# Side-chain substitutions in a minibinder directed at a HEPN AbiU2-like protein

The target was a HEPN AbiU2-like domain-containing protein from Methylophaga sp., possibly a single domain of it: MTKSKLISDFKLLRDHCIDLRQNYNTYTQLYNEENRALLSKVAATFFSDIAEIMHRDWILQACKLMDSASTKRNGNVLENITIRLIDEQLEKTNRVSFDWFNVTELHQ

The starting design was a minibinder of 64 residues: SPEDKRELIELIIYRLISIVFMPPPEDDEDESPEERAEKVEESNREVREMGDMPEDLLKEFLDQ

The predicted pose of the binder on its target:
């Protein structure tokens, strides 16, 4: 059902947005100014690599959230669960709920 | 009404964007590690609460 799929896709996207922000918060807490000095004393190269991985992953995931609603792959159109997809689905639902073909009622 | 539904769409979308991209509280050079940790915990709680509102708006949108 279209409404059921929209709700399911929305919940998945919302949870991704929440997780992405919380991952950013974890990154800022772990690598705050005071902790960076300690991490350097314990295992500088290891924690530098981890910081780079976390930063790259955040950027990649943020880009995916803002990506197009669909991707063409091997001639097939695949949906991407992104903010753009949800916006498109809400706009389509609004058009169906808004009676665009009843111009007479709009003129009264 | 069509305008009311458009406003709901905008609120839903802007809330999702805000969850991901809203800047964190400004760093204070004099804050202790404990004060910074409290700011991070508060931000995590706020993010969870922010997620509840877009779901409520979606349900309202679909019920109209």
């Amino acid at each position: 059902m279209t409404k059921s799929k929209l709700i399911s896709d929305f919940k998945l996207l919302r949870d991704h947005c929440i997780d992405l922000r919380q991952n950013y918060n974890t990154y800022t807490q772990l690598y705050n100014e005071e902790n960076r000095a300690l991490l350097s004393k314990v295992a500088a190269t290891f924690f530098s690599d981890i910081a780079e991985i976390m930063h790259r992953d955040w950027i990649l995931q943020a880009c995916k959230l803002m990506d197009s609603a669909s991707t063409k792959r091997n001639g097939n159109v695949l949906e991407n669960i992104t903010i753009r997809l949800i916006d498109e689905q809400l706009e389509k639902t609004n058009r169906v709920s808004f009676d665009w073909f009843n111009v007479t009622e709009l003129h009264q | 009404s069509p305008e009311d539904k458009r406003e709901l769409i905008e609120l839903i979308i802007y809330r999702l964007i805000s969850i991901v991209f809203m800047p964190p509280p400004e760093d204070d050079e004099d804050e202790s590690p404990e004060e910074r940790a409290e700011k991070v915990e508060e931000s995590n709680r706020e993010v969870r609460e922010m997620g509840d509102m877009p779901e409520d708006l979606l349900k309202e949108f679909l019920d109209q």

The site was largely helical. On the target, Phe10, Ile83 and Leu90 offered nonpolar surface near the charged Lys11 and Arg14, while Trp58 and Leu65 provided another hydrophobic patch. A more polar stretch ran from Arg21 to Glu34. The binder covered these regions with two helices and a connecting loop.

All structures and binding effects described here were computed, and none was measured. Each design was made from the running best and compared with it. Substituted positions always belong to the binder, and target residues are identified as such.

## The helices around target Leu90

The first design carried leucine in place of Ile13, which lay against target Ile83 and Asp87, and tyrosine in place of Phe61, which touched target Leu90, Thr93 and Asn94. Computed binding was essentially unchanged, and the starting design was retained. Leu13 additionally reached target Ile86. Tyr61 hydrogen-bonded to the backbone of target Leu90 but left Thr93 and Asn94, so gains and losses may have cancelled.

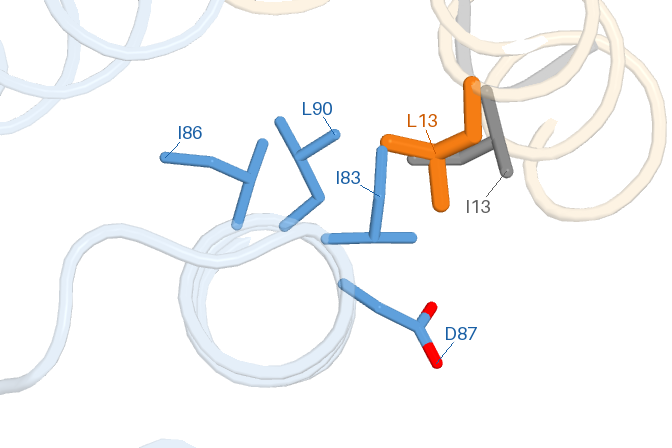
Leucine in place of Ile13 beside target Ile83, Ile86, Asp87 and Leu90, with the old side chain gray, the new one orange and target residues blue. Each close-up shows one of several predicted models, with close polar atoms joined by dashes; some don't hold up in repeat predictions, and the text doesn't count them.

Leucine in place of Ile13 was then combined with asparagine in place of Pro2, a neighbor of target Phe98, and lysine in place of Arg36, which had no stable partner. Computed binding went up sharply, and this became the running best. Asn2 stayed by target Phe98, Leu13 again reached target Ile86, and Lys36 formed a salt bridge with target Glu34. Binder Leu16 and Ile17 also met target Ile83. Closer packing and the new charge pair plausibly helped, although no substitution could be credited alone.

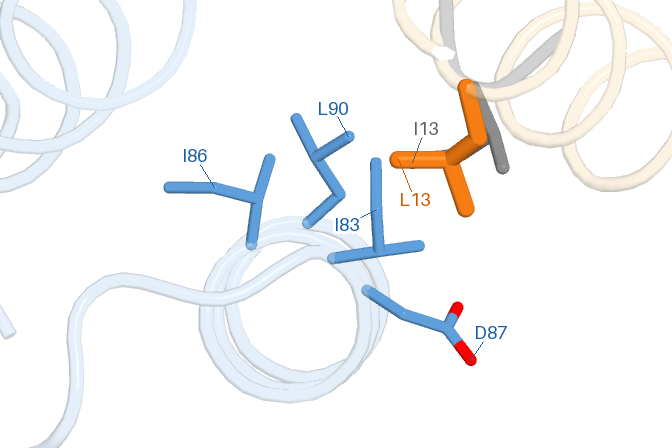
Leucine in place of Ile13, with target Ile83, Ile86, Asp87 and Leu90.

The next design had arginine in place of Ile9, which rested on target Leu90 and Glu91, and asparagine in place of Phe21, which rested on target Trp58 and Ala62. It also had glutamate in place of Pro23, which grazed target Arg21. It was a much poorer predicted binder. Arg9 paired with target Asp87, but binder Arg6 lost its salt bridges to target Asp87 and Glu91. Asn21 and Glu23 only brushed target Arg21. Exchanging charge partners probably did little to offset the loss of aromatic packing.

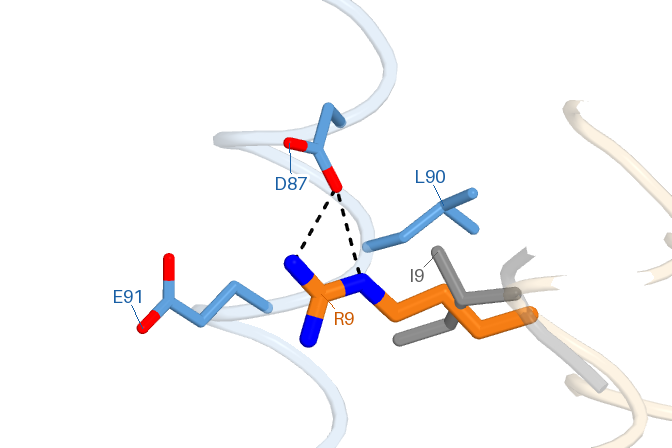
Arginine in place of Ile9, with target Asp87, Leu90 and Glu91.

## The loop and the surface around target Arg21

Another design introduced alanine in place of Ile9, phenylalanine in place of Asp27 and alanine in place of Val47. Ile9 had touched target Leu90 and Glu91, Val47 had touched target Ile18 and Arg21, and Asp27 had no lasting contact. The design came out ahead in the prediction, and all three substitutions were carried forward. Phe27 spread across target Thr28, Gln29 and Asn32, while Ala9 kept target Leu90 and Ala47 kept target Arg21. The ring may have anchored the loop, and the small side chains may have let the helices settle, since binder Leu13 now also reached target Leu90.

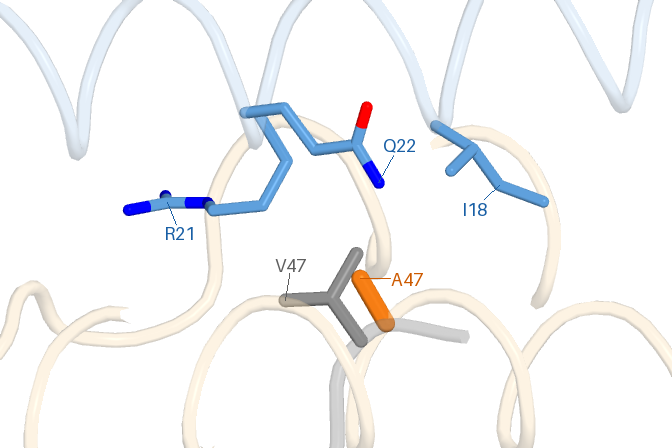
Alanine in place of Val47, with target Ile18, Arg21 and Gln22.

Threonine in place of Val20, which sat among target Cys17, Leu20, Trp58 and Leu65, was tested with arginine in place of Lys5, beside target Asn94, and serine in place of the unengaged Glu10. Computed binding held level, so nothing was adopted. Arg5 hydrogen-bonded to target Asn94, and Ser10 remained free. Thr20 kept most of the packing and hydrogen-bonded to the backbone of target Cys17. Its valine-like shape and satisfied hydroxyl probably explained its tolerance in a hydrophobic pocket.

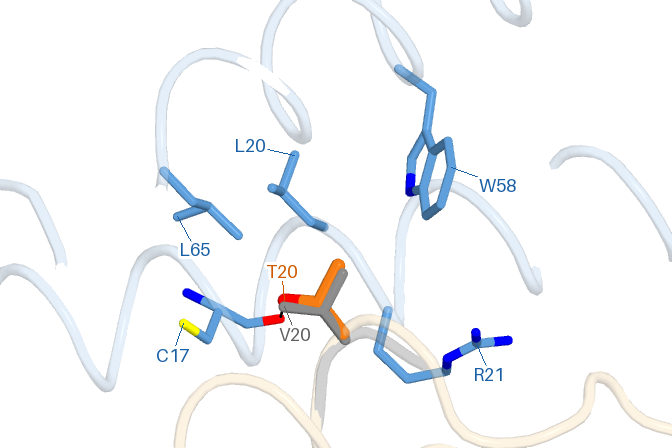
Threonine in place of Val20, with target Cys17, Leu20, Arg21, Trp58 and Leu65.

The following design had methionine in place of Leu13, serine in place of Phe27 and serine in place of Asn44. Leu13 had contacted target Ile83, Ile86, Asp87 and Leu90, Phe27 had covered target Thr28, Gln29 and Asn32, and Asn44 had engaged target Gln22 and Asn25. Computed binding went down steeply. Met13 lost only target Asp87, and Ser44 preserved the hydrogen bond to target Asn25, but Ser27 found no partner. Binder Met22 and Pro25 also lost packing, suggesting a loosened loop.

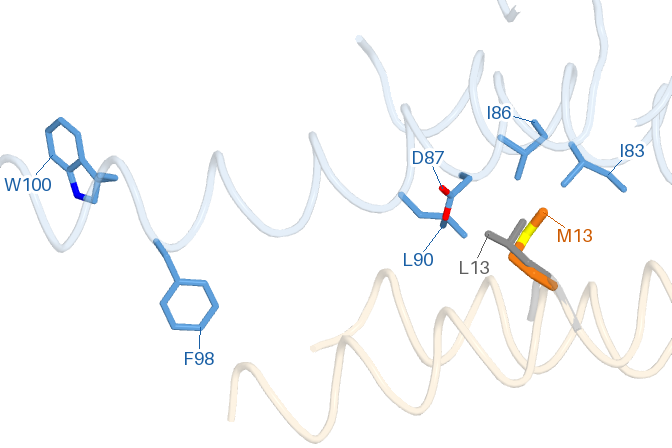
Methionine in place of Leu13, with target Ile83, Ile86, Asp87, Leu90, Phe98 and Trp100.

Tryptophan in place of Ala47, which faced target Arg21, was paired with tyrosine in place of Glu10, which touched nothing consistently. This design came out far behind in the prediction. Trp47 still met only target Arg21, and Tyr10 gained nothing. Binder Leu13, Pro25 and Phe27 each lost a contact, as might be expected if the bulky indole propped the binder away from the surface.

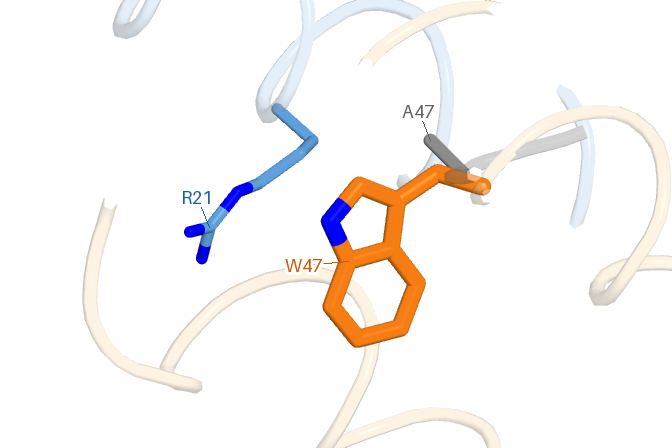
Tryptophan in place of Ala47, with target Arg21.

## The helix ends and the hydrophobic face

Histidine in place of Leu13, within the patch around target Ile83 and Leu90, was accompanied by glycine in place of Arg6, which by now had no stable contact. The result was a poorer predicted binder. Gly6 made no contact, and His13 left the patch for target Trp100. A polar ring probably suited those aliphatic neighbors badly, and glycine may also have weakened the helix.

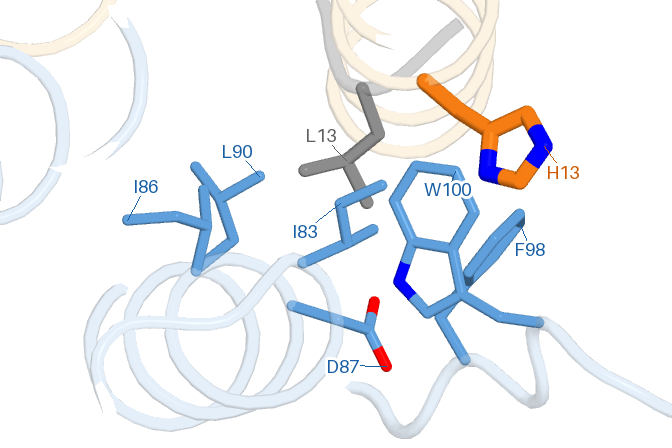
Histidine in place of Leu13, with target Ile83, Ile86, Asp87, Leu90, Phe98 and Trp100.

Glycine in place of Asn2, which now just brushed target Asn94, was tried with serine in place of Val40, which leaned on target Gln29. The design drew level in the prediction and was not kept. Gly2 had no partner, while Ser40 stayed against target Gln29 and hydrogen-bonded to it. This polar edge apparently accepted either a hydroxyl or a small nonpolar group.

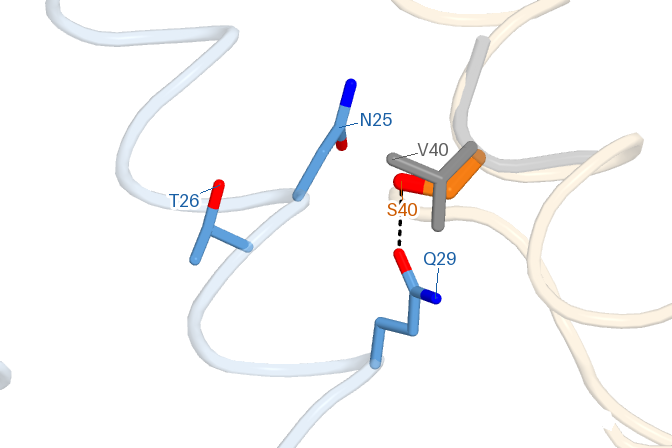
Serine in place of Val40, with target Asn25, Thr26 and Gln29.

A further design carried glutamine in place of Asn2, near target Asn94, lysine in place of the unpaired Arg6, and phenylalanine in place of Lys36, the partner of target Glu34. Computed binding went down. Gln2 hydrogen-bonded to target Asn94, and Lys6 stayed unpaired. Phe36 gave up the salt bridge and occupied target Thr28 and Gln29, while binder Phe27 moved off them toward target Glu34. The two rings seemed to compete for one surface.

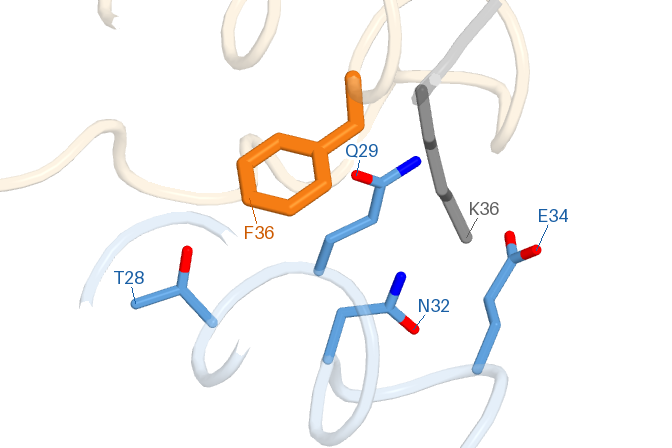
Phenylalanine in place of Lys36, with target Thr28, Gln29, Asn32 and Glu34.

Next came arginine in place of Lys5, by target Asn94, phenylalanine in place of Ala9, by target Leu90, and valine in place of Leu16, which touched target Phe10, Leu13, Arg14 and Ile83. The design was a far poorer predicted binder, and its pose shifted. Arg5 had no partner, Phe9 reached target Ile86, and Val16 exchanged target Leu13 and Ile83 for Cys17. Binder Leu13 lost most of its packing. Adding bulk at one position while removing it at another probably spoiled the fit of the helix.

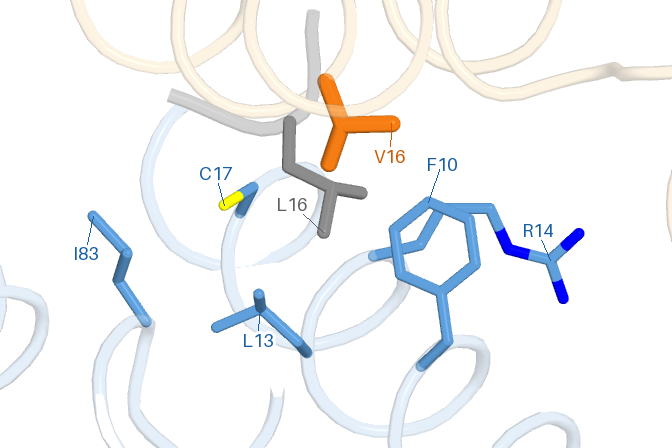
Valine in place of Leu16, with target Phe10, Leu13, Arg14, Cys17 and Ile83.

With arginine in place of Phe61, which covered target Leu90 and Thr93, and methionine in place of the free Glu10, computed binding went down markedly. Met10 reached target Phe98, but Arg61 made no stable contact, and binder Leu13 slipped off target Leu90. A flexible, charged side chain was presumably ill suited to covering that leucine.

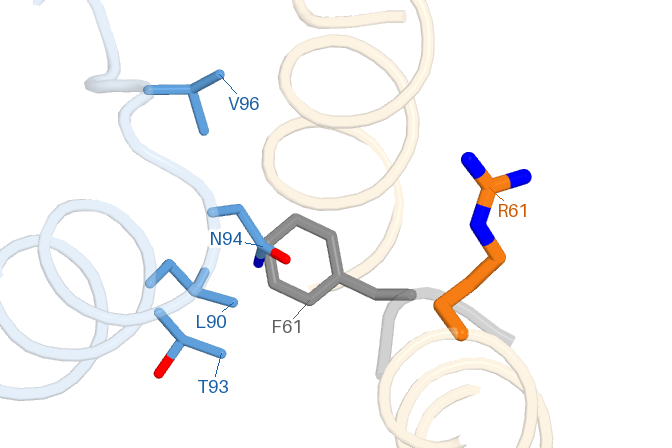
Arginine in place of Phe61, with target Leu90, Thr93, Asn94 and Val96.

## The polar stretch and the neighboring pockets

Glutamine in place of Phe27, which lay over target Thr28, Gln29 and Asn32, was combined with threonine in place of Ser43, which hydrogen-bonded to target Asn25. The design came out behind in the prediction. Gln27 found no partner, and Thr43 only skimmed target Arg21 and Asn25. Binder Met22 and Pro25 lost packing, as they had with serine at position 27, supporting the inference that the ring steadied the loop.

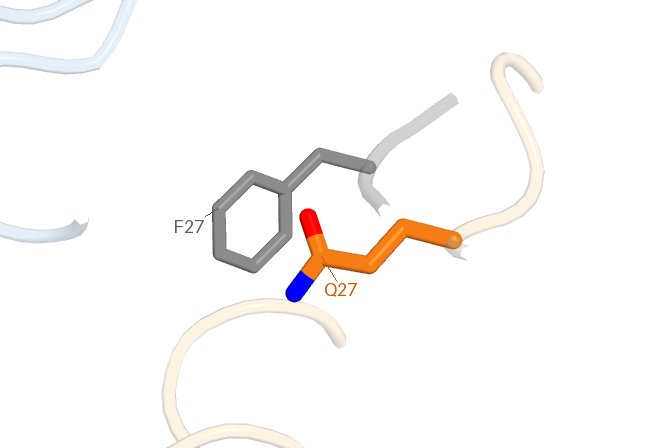
Glutamine in place of Phe27, with the old binder overlaid on the new pose and no target residue near enough to draw.

Valine in place of Leu13, in the patch around target Ile83, came with phenylalanine in place of Arg6 and aspartate in place of Glu10, both previously unengaged. This was a poorer predicted binder. Phe6 touched target Val96, and Asp10 remained free. Val13 met target Asp87 and Phe98 but lost Ile83, Ile86 and Leu90, probably because it was too short to span them.

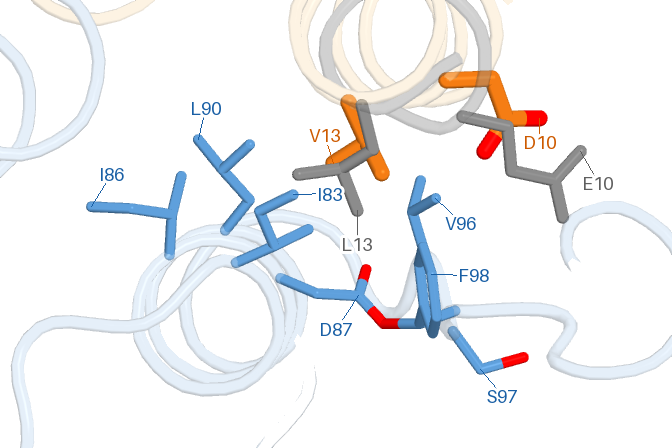
Valine in place of Leu13 and aspartate in place of Glu10, with target Ile83, Ile86, Asp87, Leu90 and Val96 to Phe98.

The subsequent design had threonine in place of the free Arg6, histidine in place of Asn44, beside target Gln22 and Asn25, and threonine in place of Phe61, over target Leu90 and Thr93. It came out well behind in the prediction. Thr6 touched target Val96, and His44 retained both partners, but Thr61 merely grazed target Asn94 and binder Phe27 lost its patch. Weakened packing at both ends of the interface was a likely cause.

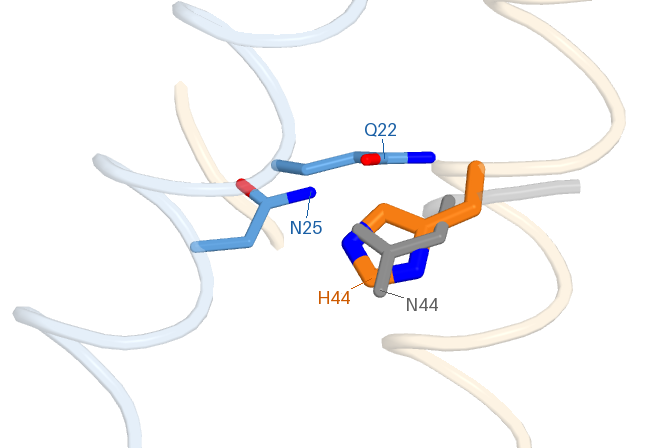
Histidine in place of Asn44, with target Gln22 and Asn25.

Leucine in place of Val20, in the pocket lined by target Trp58 and Leu65, was tested with aspartate in place of Arg6 and alanine in place of Glu10, neither of which had a partner. Computed binding went down. Asp6 brushed target Asn94, and Ala10 stayed free. Binder Leu20 lost target Trp58, and binder Leu13 lost target Ile83. The pocket may have preferred a compact, branched side chain, though the loss of Arg6 could also have contributed.

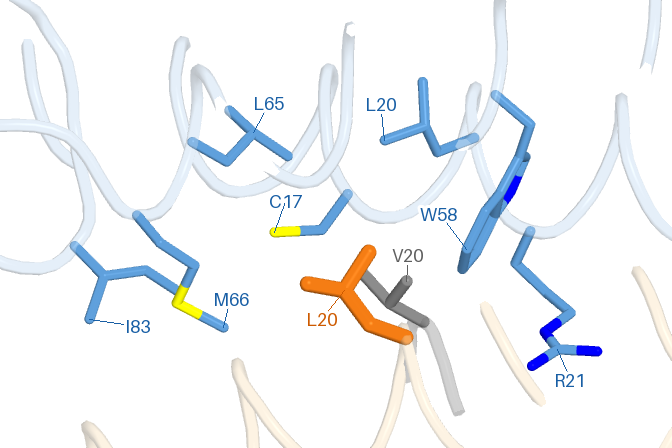
Leucine in place of Val20, with target Cys17, Leu20, Arg21, Trp58, Leu65, Met66 and Ile83.

## The second helix along the target surface

Valine in place of Pro23 and lysine in place of Ala47, both near target Arg21, were joined by arginine in place of Glu55, which touched target Phe10 and formed salt bridges with Lys11 and Arg14. Computed binding went down drastically. No reliable pose emerged, so new contacts could not be assigned. Repulsion was a reasonable explanation, because both new positive charges were placed opposite basic target residues.

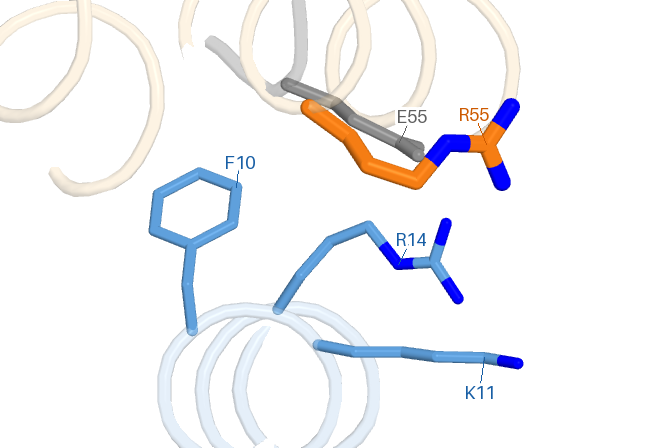
Arginine in place of Glu55, with target Phe10, Lys11 and Arg14.

Asparagine in place of Ser43, the hydrogen-bond partner of target Asn25, was paired with alanine in place of Pro54, which rested on target Phe10. The design was a better predicted binder and became the running best. Asn43 both hydrogen-bonded to and packed against target Asn25, Ala54 kept target Phe10, and binder Phe21 regained target Ala62. The longer amide may have fitted more closely, and removing a proline may have regularized the helix.

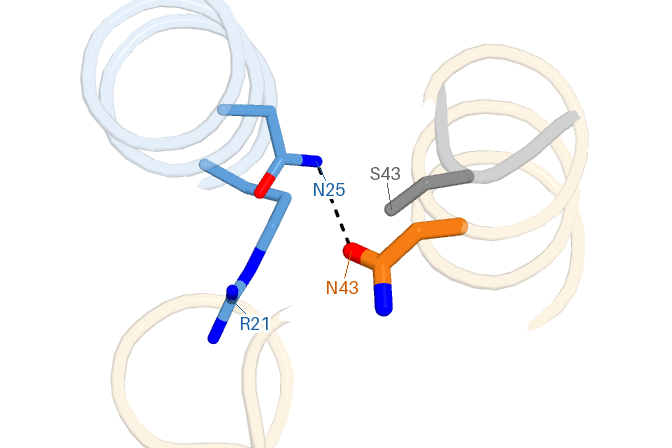
Asparagine in place of Ser43, with target Arg21 and Asn25.

Arginine in place of Glu29, which lay near the like-charged target Glu33, was tried with tyrosine in place of Leu62, which engaged target Lys3 and Ile7. Computed binding scarcely moved, and the running best stood. Arg29 formed a salt bridge with target Glu33. Tyr62 touched target Lys3 and Leu6 but lost Ile7 and the backbone hydrogen bond to Lys3. These effects may have offset each other, or both may have been small.

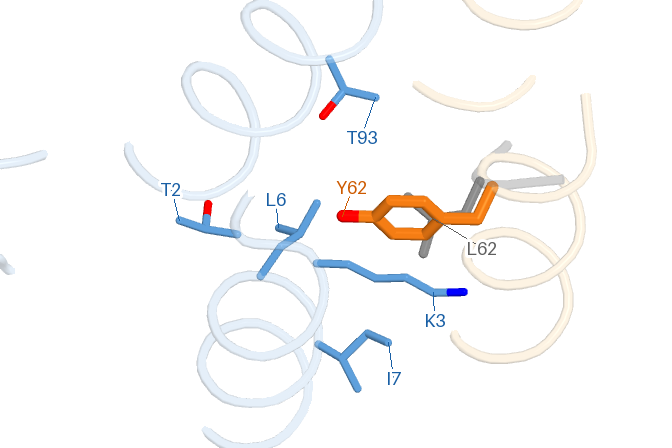
Tyrosine in place of Leu62, with target Thr2, Lys3, Leu6, Ile7 and Thr93.

## The interface as a whole

The best design overall had this sequence: SNEDKRELAELILYRLISIVFMPPPEFDEDESPEEKAEKVEENNREAREMGDMAEDLLKEFLDQ

It differed from the start by Asn2, Ala9, Leu13, Phe27, Lys36, Asn43, Ala47 and Ala54. It was a far better predicted binder, with a confidently modelled interface.

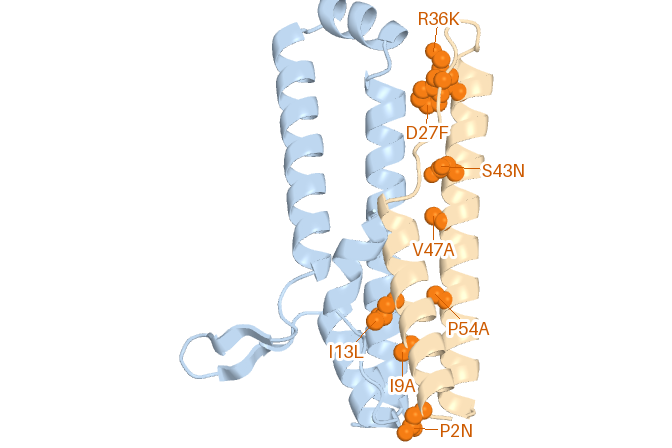
The final complex, with the target pale blue, the binder pale orange and side chains that differ from the start as orange spheres.

Because substitutions were always tested together, each positional preference remained an inference. The predictions favored a hydrophobic face with leucines at binder positions 13 and 16 against the region around target Ile83, and an aromatic ring at 61 over target Leu90. They also favored valine or threonine at 20 and phenylalanine at 21 beside target Trp58, a loop phenylalanine at 27, and small residues at 9 and 47. Among polar contacts, they favored asparagines at 43 and 44 for target Asn25, lysine at 36 for target Glu34, and glutamate at 55 for target Lys11 and Arg14. Binder positions 2, 5 and 40 appeared tolerant, whereas every design that replaced Arg6 came out behind, for reasons its contacts did not explain.

The predictions argued against bulky residues at binder positions 9 and 47, nonaromatic polar residues at 21, 27 or 61, and positive charge facing the target's basic residues. Extra hydrogen bonds or salt bridges at the margins did not appear to compensate for lost packing.